The target is a bacterial NUDIX hydrolase, from a family of enzymes that cleave nucleoside diphosphate derivatives. Its site runs along an exposed strand bearing Trp73, Glu74 and Ile76, between the Arg78 loop and a helical surface carrying Asp124, Trp127 and Val132. Nearby lies a pocket lined by Ala11, Thr41 and Phe82.

The target sequence is MFDEEKPLRHAIVAVIEDGDEVLIIERAPMDTWPGYWSSVTGSLEPGETQQHAIARECLEEVGLRVKPVRKLWESITRRAHFVLHWWQCELAGPREVKADPSEVSDYRWIKRDKLNDIELTFSDSRWFYREVYPRVRHDLEPEA

The starting binder has three helices and an acidic tail: MTNREILERFLKENGIDVEEFIQHFQSQFADFFKGMSDEEVINFLAGYIASILKDDDDEDYPAR

The predicted pose of the binder on its target:
């Protein structure tokens, strides 16, 4: 538990799936780390559940309705200011992205097995896609 | 420094108990760690923390 008097802030990371494709977005030019690619990410608001934050951020940033399916992982940021809550999410509506250009400058639906080919992404995201996501997908494999 | 020493220092510097951190992951993600020894779990978590500390790509990156 991350409760040793450090006030940790919480954020969600929405791994949005459509079949074997996963949505990744590029951070807008005026954001920190502009041009970096990752899953949709957003801070929890006071009193907000992780599921609500996922629904809100996906609508705000990419205009998508999603269903949070299950929690996949937690990570802590370099300065231990944030706990990131990684969720598997399925589309609950059309897959057409309507990006908020103040937050998202580009987007791609990428094959799951190509996630490790992203050149400019965060080390935390790269670790998750390489070391965690394949093992969780093992647990979630449907009958082929 | 070993990855384990990096993990332990990081957690202590941030007021996080090492055993509570490991137990949290083992309990919350038990299916992920199924079949792994305690040593293997610790090594996995240490590799994770070492990886994020090597790349200076995120002061507070989830806050946009």
């Amino acid at each position: 538990m991350f409760d040793e008097e450090k006030p940790l802030r919480h954020a969600i990371v929405a791994v949005i799936e459509d079949g074997d494709e996963v949505l990744i977005i590029e951070r807008a030019p005026m954001d920190t780390w502009p041009g970096y690619w990752s899953s949709v990410t957003g801070s929890l608001e006071p009193g907000e559940t992780q599921q609500h934050a996922i629904a809100r951020e996906c609508l705000e940033e990419v205009g998508l309705r999603v269903k949070p399916v299950r929690k996949l992982w937690e990570s802590i940021t370099r300065r231990a200011h944030f706990v990131l809550h990684w969720w598997q999410c399925e589309l609950a509506g059309p897959r057409e992205v309507k990006a908020d250009p103040s937050e998202v400058s580009d987007y791609r639906w990428i094959k799951r097995d190509k996630l490790n080919d992203i050149e400019l992404t965060f080390s935390d995201s790269r670790w998750f896609y390489r070391e965690v996501y394949p093992r969780v997908r093992h647990d979630l494999e449907p009958e082929a | 420094m070993t990855n384990r020493e990096i993990l332990e220092r990081f957690l202590k510097e941030n007021g996080i108990d090492v055993e509570e951190f490991i137990q949290h992951f083992q309990s919350q993600f038990a299916d992920f760690f199924k079949g792994m020894s305690d040593e293997e779990v610790i090594n996995f978590l240490a590799g994770y923390i070492a990886s994020i500390l090597k790349d200076d790509d995120d002061e507070d990156y989830p806050a946009r």

All structures and binding outcomes here are computed, not measured. Each candidate adds one or more replacements to the working design, the best binder so far, and is compared with it.

The first candidate, Ala63Val in the binder's tail, brings a predicted gain. Alanine only grazes the target's Ser43 and Phe82, whereas valine packs against both and reaches Ala11, Thr41 and Gly42. A small branched hydrophobe seems to fill space that a methyl group leaves empty. Val63 joins the working design.

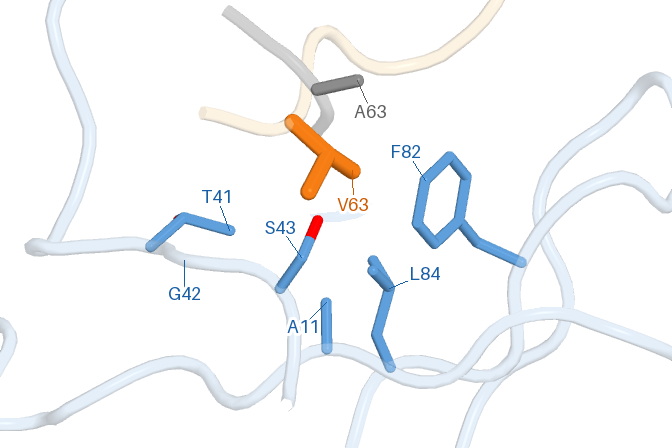
Ala63Val beside target Ala11, Thr41, Ser43 and Phe82, with the old side chain gray, the new one orange and target residues blue. These views use one predicted model apiece and draw its polar contacts as dashes; some don't hold up in repeat predictions, and the text doesn't count them.

Val63Trp, at the same position, underperforms in silico. Of valine's partners on the target, tryptophan keeps only Thr41, and the binder's neighboring Asp60 and Tyr61 lose hydrogen bonds. The indole ring is probably too large for the recess, so valine stays.

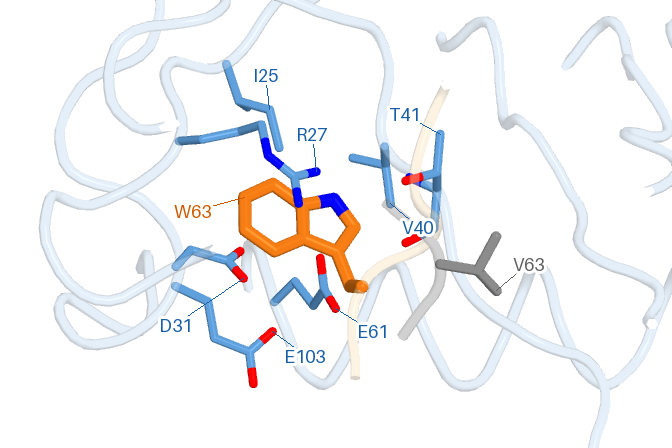
Val63Trp near target Arg27, Thr41 and Glu103, with the old binder laid onto the new pose.

Phe32Leu/Asp57Glu is favored by the calculation. In the second helix, leucine covers the same target patch as phenylalanine: Trp73, Val132, Arg135 and Val136. In the tail, Glu57 forms a backbone hydrogen bond to the target's Arg78, which aspartate hardly reached. Either change could be responsible, and both are carried forward.

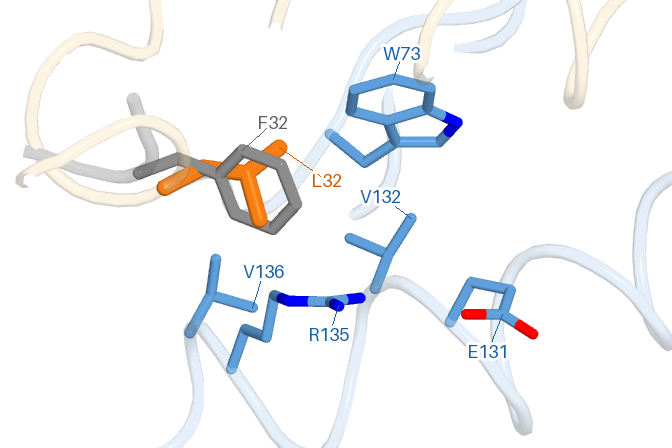
Phe32Leu with target Trp73, Val132, Arg135 and Val136.

Leu32Ile/Leu45Phe gives a predicted loss. Isoleucine keeps the target's Trp73 and Val136 but lets go of Val132 and Arg135, while binder position 45, in the third helix, merely brushes Trp73 with either side chain. Branching close to the backbone may make isoleucine a poorer fit, though the phenylalanine could also be at fault. Both leucines remain.

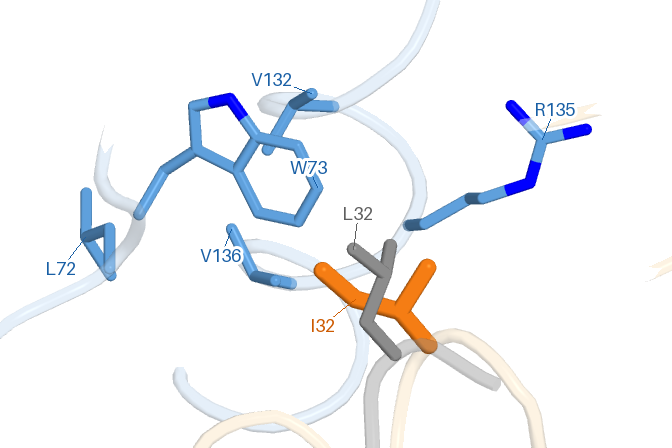
Leu32Ile with target Trp73, Val132, Arg135 and Val136.

Glu59Trp, in the tail, is predicted to be tolerated, with no clear change. Both side chains pack on the target's Trp33 and Phe122. Tryptophan gives up the hydrogen bonds to target Ser123 but also removes a negative charge from beside Asp124, and these effects may cancel. The working design keeps glutamate.

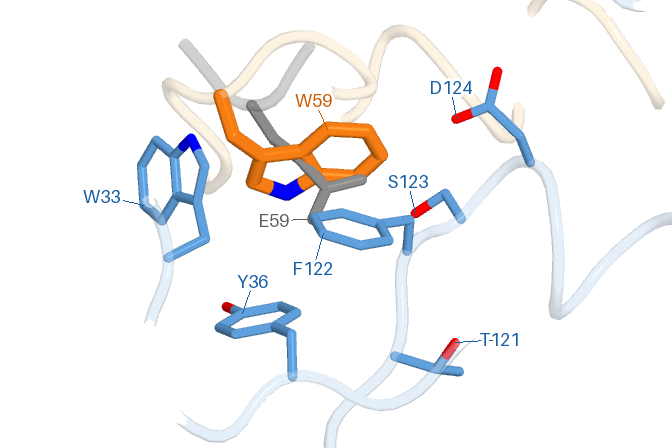
Glu59Trp near target Trp33, Phe122, Ser123 and Asp124.

With Gly47Ala, the binder outperforms the working design in silico. Glycine in the third helix scarcely meets the target's Trp127, and alanine sets a methyl group against that ring. Alanine also favors helices more than glycine does, so packing and a steadier backbone may both contribute. It is adopted.

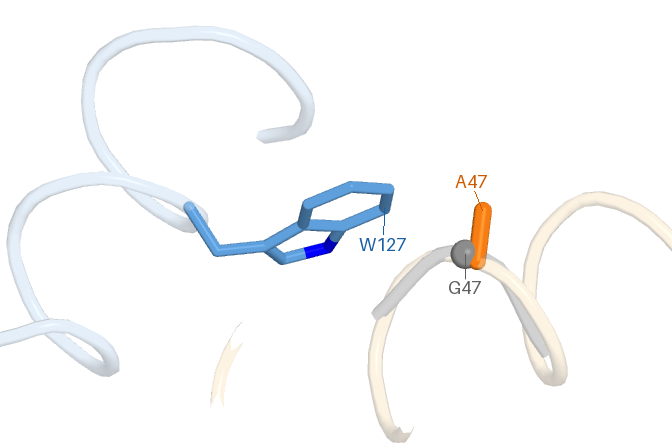
Gly47Ala beside target Trp127.

Phe29Asn/Asp58Asn/Glu59Lys is predicted to be advantageous. In the second helix, Asn29 stays against the target's Trp73 and Glu74 and adds a hydrogen bond to the Glu74 backbone, a natural pairing of an amide with an exposed strand. Asn58 packs on and hydrogen-bonds to target Arg78, where aspartate made little contact. Lys59 loses the Ser123 bonds but lies along the target's Trp33, Tyr36 and Phe122 and ends the like-charge pairing with Asp124. The credit cannot be divided, and all three enter the working design.

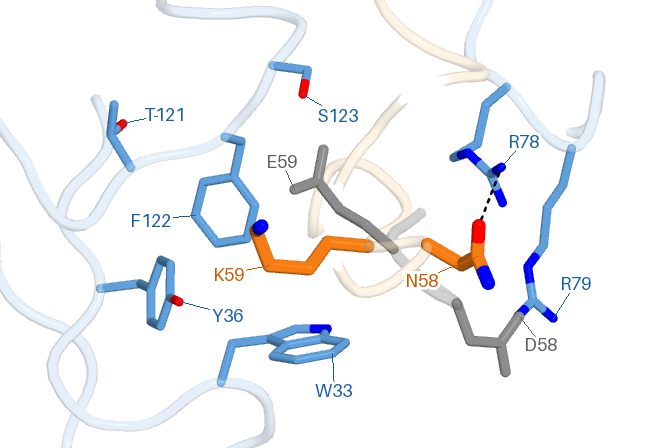
Glu59Lys and Asp58Asn among target Trp33, Tyr36, Arg78 and Phe122.

Gln28Asp/Leu32Phe/Asn58Ala produces a large predicted loss. The model cannot place this binder with confidence, so there are no new contacts to interpret. Aspartate would put a negative charge where Gln28 rests on the target's Glu74, and alanine cannot make Asn58's side-chain contacts with Arg78. Those are plausible but unproven causes, and since Phe32 fitted the starting design, it is hard to blame alone.

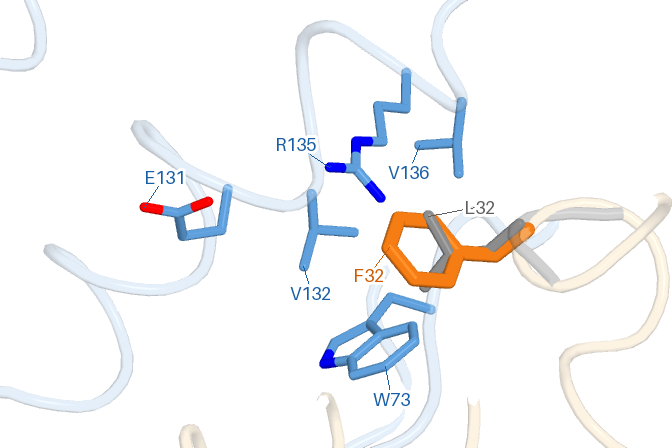
Leu32Phe with target Trp73, Val132, Arg135 and Val136.

The calculation disfavors Phe25Leu. This second-helix phenylalanine spans the target's Phe2, Glu74, Ser75 and Ile76, while leucine reaches only Glu74. The binder's Tyr48 also loses its hydrogen bond to target Asp124. Hydrophobicity alone seems insufficient here, and the broad ring is retained.

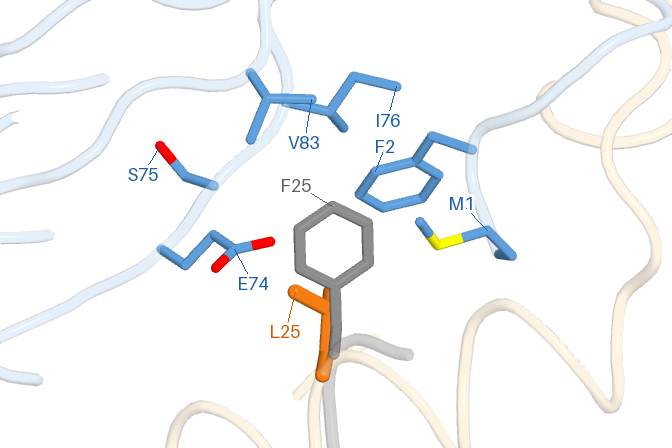
Phe25Leu with target Phe2, Glu74, Ser75 and Ile76.

Glu13Arg/Glu20Met/Phe33Leu underperforms by a wide margin in silico. Beforehand, binder Glu13 has no stable target contact, Glu20 rests on Met1, and Phe33 only skims Trp73. None of the new residues holds a steady contact, and the binder's Phe25 slips off Phe2, Glu74 and Ser75. The small direct changes do not explain so large a drop, which may reflect a shift in how the binder's helices sit.

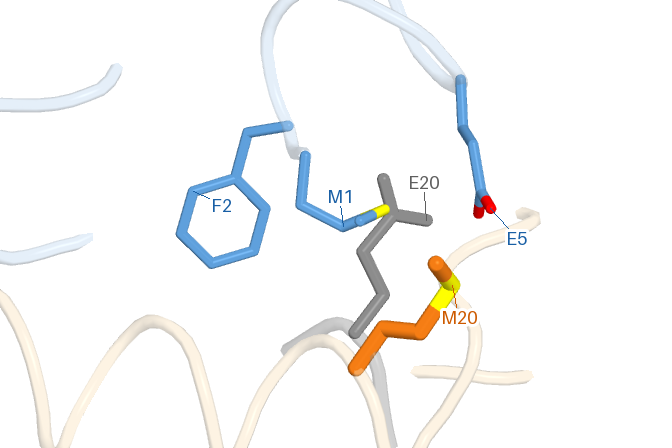
Glu20Met near target Met1, Phe2 and Glu5.

His24Phe/Gln28Lys, both in the second helix, is predicted to be severely damaging. Phe24 keeps the target's Met1 and Phe2 and adds Val83, but cannot make histidine's hydrogen bond to Glu74. Lys28 packs on Glu74 as glutamine did, with no salt bridge despite the opposite charges. The binder's Phe10 also comes away from target Ile76, Arg78 and Ala80. The missing hydrogen bond may matter, though neither replacement is tested alone.

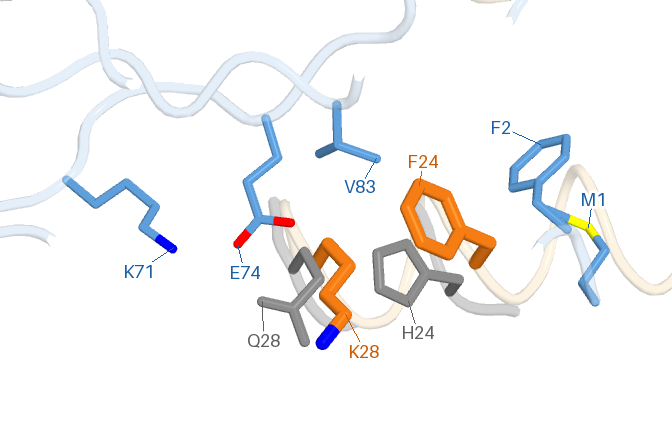
His24Phe and Gln28Lys near target Met1, Phe2, Glu74 and Val83.

Phe25Lys is strongly disfavored by the calculation. Lysine touches the target's Trp73 and hydrogen-bonds to the Glu74 backbone, but abandons the packing on Phe2, Ser75 and Ile76, and binder Asn29 loses its own bond to that backbone. Together with the leucine result, this suggests the position needs a wide nonpolar face, for which a hydrogen bond is poor compensation.

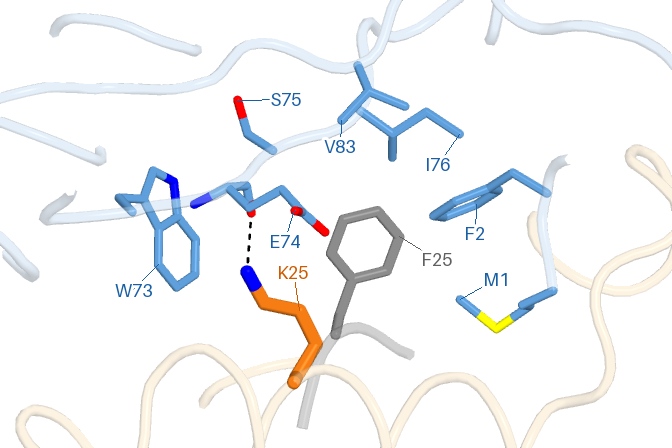
Phe25Lys with target Phe2, Trp73, Glu74, Ser75 and Ile76.

Tyr48Met, in the third helix, leads to a predicted loss. Tyrosine packs on the target's Trp73, Ser75 and Trp127 while hydrogen-bonding to Asp124 and the Ile76 backbone. Methionine preserves the contacts with the tryptophans but misses Ser75 and has no hydroxyl for the bonds. This spot appears to reward a side chain that both packs and bonds.

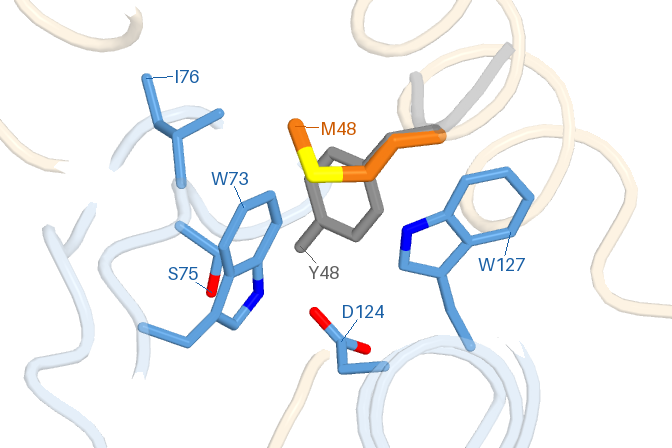
Tyr48Met among target Trp73, Ser75, Ile76, Asp124 and Trp127.

Tyr48Arg/Asp60Glu also underperforms in silico. Arginine keeps the target's Trp127 and the Ile76 backbone bond and forms a salt bridge with Asp124, but loses Trp73 and Ser75. In the tail, Glu60 adds hydrogen bonds to target Thr77 and the backbone of Arg78 and Arg79, where aspartate only packed. The new polar contacts may not make up for tyrosine's ring, although Glu60 could carry its own cost.

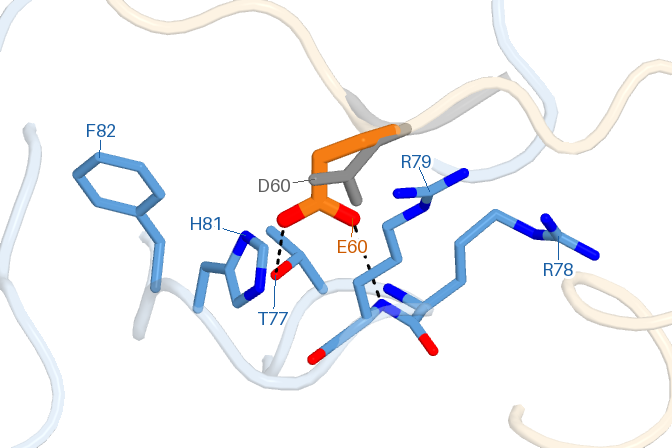
Asp60Glu beside target Thr77, Arg78 and Arg79.

For Phe10Ser/Tyr61Ser, the predicted loss is large. Phe10, in the first helix, covers the target's Ile76, Arg78 and Ala80, and serine holds none of them. Tyr61, in the tail, nestles among target Val13, Thr41, Leu84, Trp86, Phe122 and Asp124, while serine just touches Thr77 and hydrogen-bonds to Asp124. Each replacement gives up substantial nonpolar packing, but their shares of the loss are unknown.

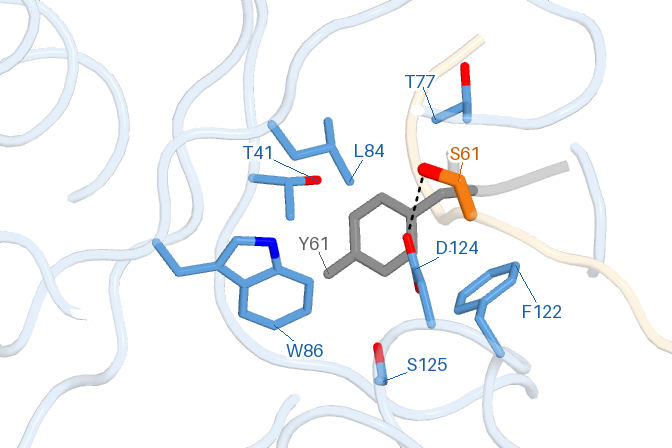
Tyr61Ser among target Thr41, Leu84, Trp86, Phe122 and Asp124.

Asn14Ile, in the first helix, is predicted to be highly damaging. Isoleucine still meets the target's Ala80, but the backbone hydrogen bond to Lys6 disappears, and binder Phe10 and Phe21 lose packing along the target's Ile76 to Ala80 stretch. An earlier candidate improved while losing a Lys6 bond, so the likelier cause is that a branched side chain unsettles this end of the helix and its neighbors.

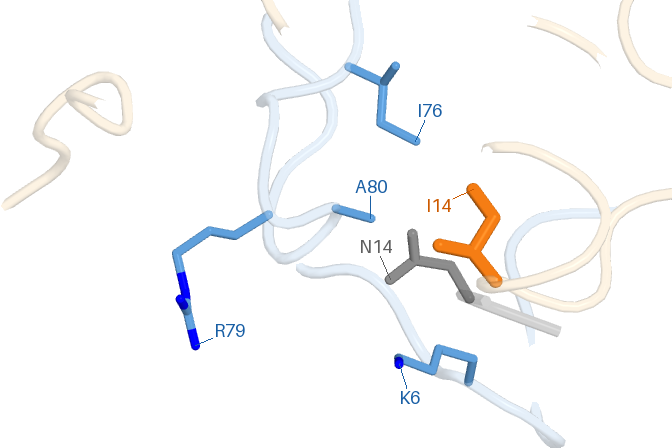
Asn14Ile near target Lys6, Ile76 and Ala80.

Glu20Leu leaves the prediction essentially unchanged. Both side chains rest on the target's Met1 at the rim of the interface, where extra hydrophobicity seems to buy little. This hints that position 20 was not the main cause of the earlier drop involving Glu20Met. Glutamate stays.

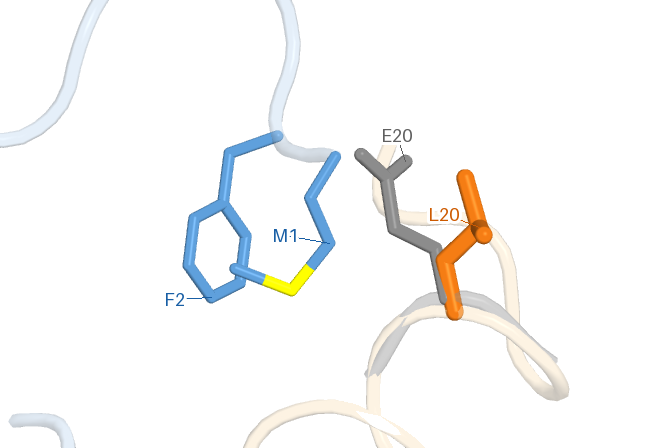
Glu20Leu beside target Met1 and Phe2.

The best design overall carries Phe29Asn, Phe32Leu, Gly47Ala, Asp57Glu, Asp58Asn, Glu59Lys and Ala63Val. It far outperforms the starting binder in silico, and its interface is modeled with confidence.

Its sequence is MTNREILERFLKENGIDVEEFIQHFQSQNADLFKGMSDEEVINFLAAYIASILKDDENKDYPVR

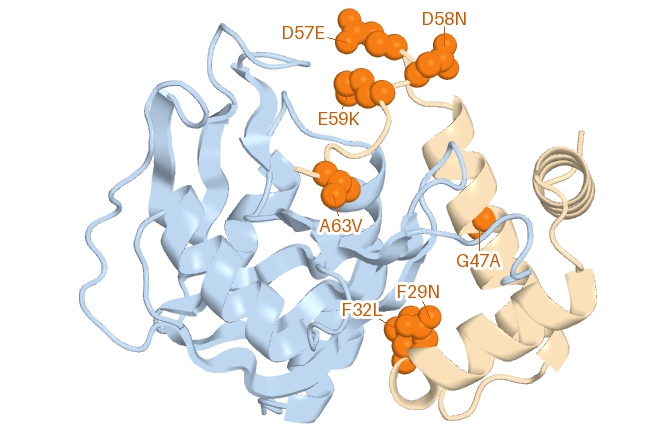
The final complex, with the target pale blue, the binder pale orange and side chains that differ from the start shown as orange spheres.

Against this target, the predictions favor aromatic anchors supported by small, closely fitting side chains. The clearest cases are binder Phe25, spread across the target's strand, and Tyr48, which combines packing on Trp73 and Trp127 with hydrogen bonds. Valine at binder position 63 suits the recess by Ala11 and Phe82, and alanine at 47 suits the face of Trp127. Binder Phe10, Tyr61 and Leu32 also appear to carry the interface, though they were only changed alongside other residues.

Around these anchors, the calculation favors keeping binder Asn14 and, on evidence from combined replacements, polar partners for the target's Glu74 and Arg78: His24, Gln28, Asn29 and Asn58. Binder positions 20 and 59 allow more freedom, with lysine at 59 part of a favored combination. The predictions argue against a bulky ring at 63, a branched hydrophobe at 14, and trading an aromatic anchor for a smaller or charged residue, even one that offers a new hydrogen bond or salt bridge.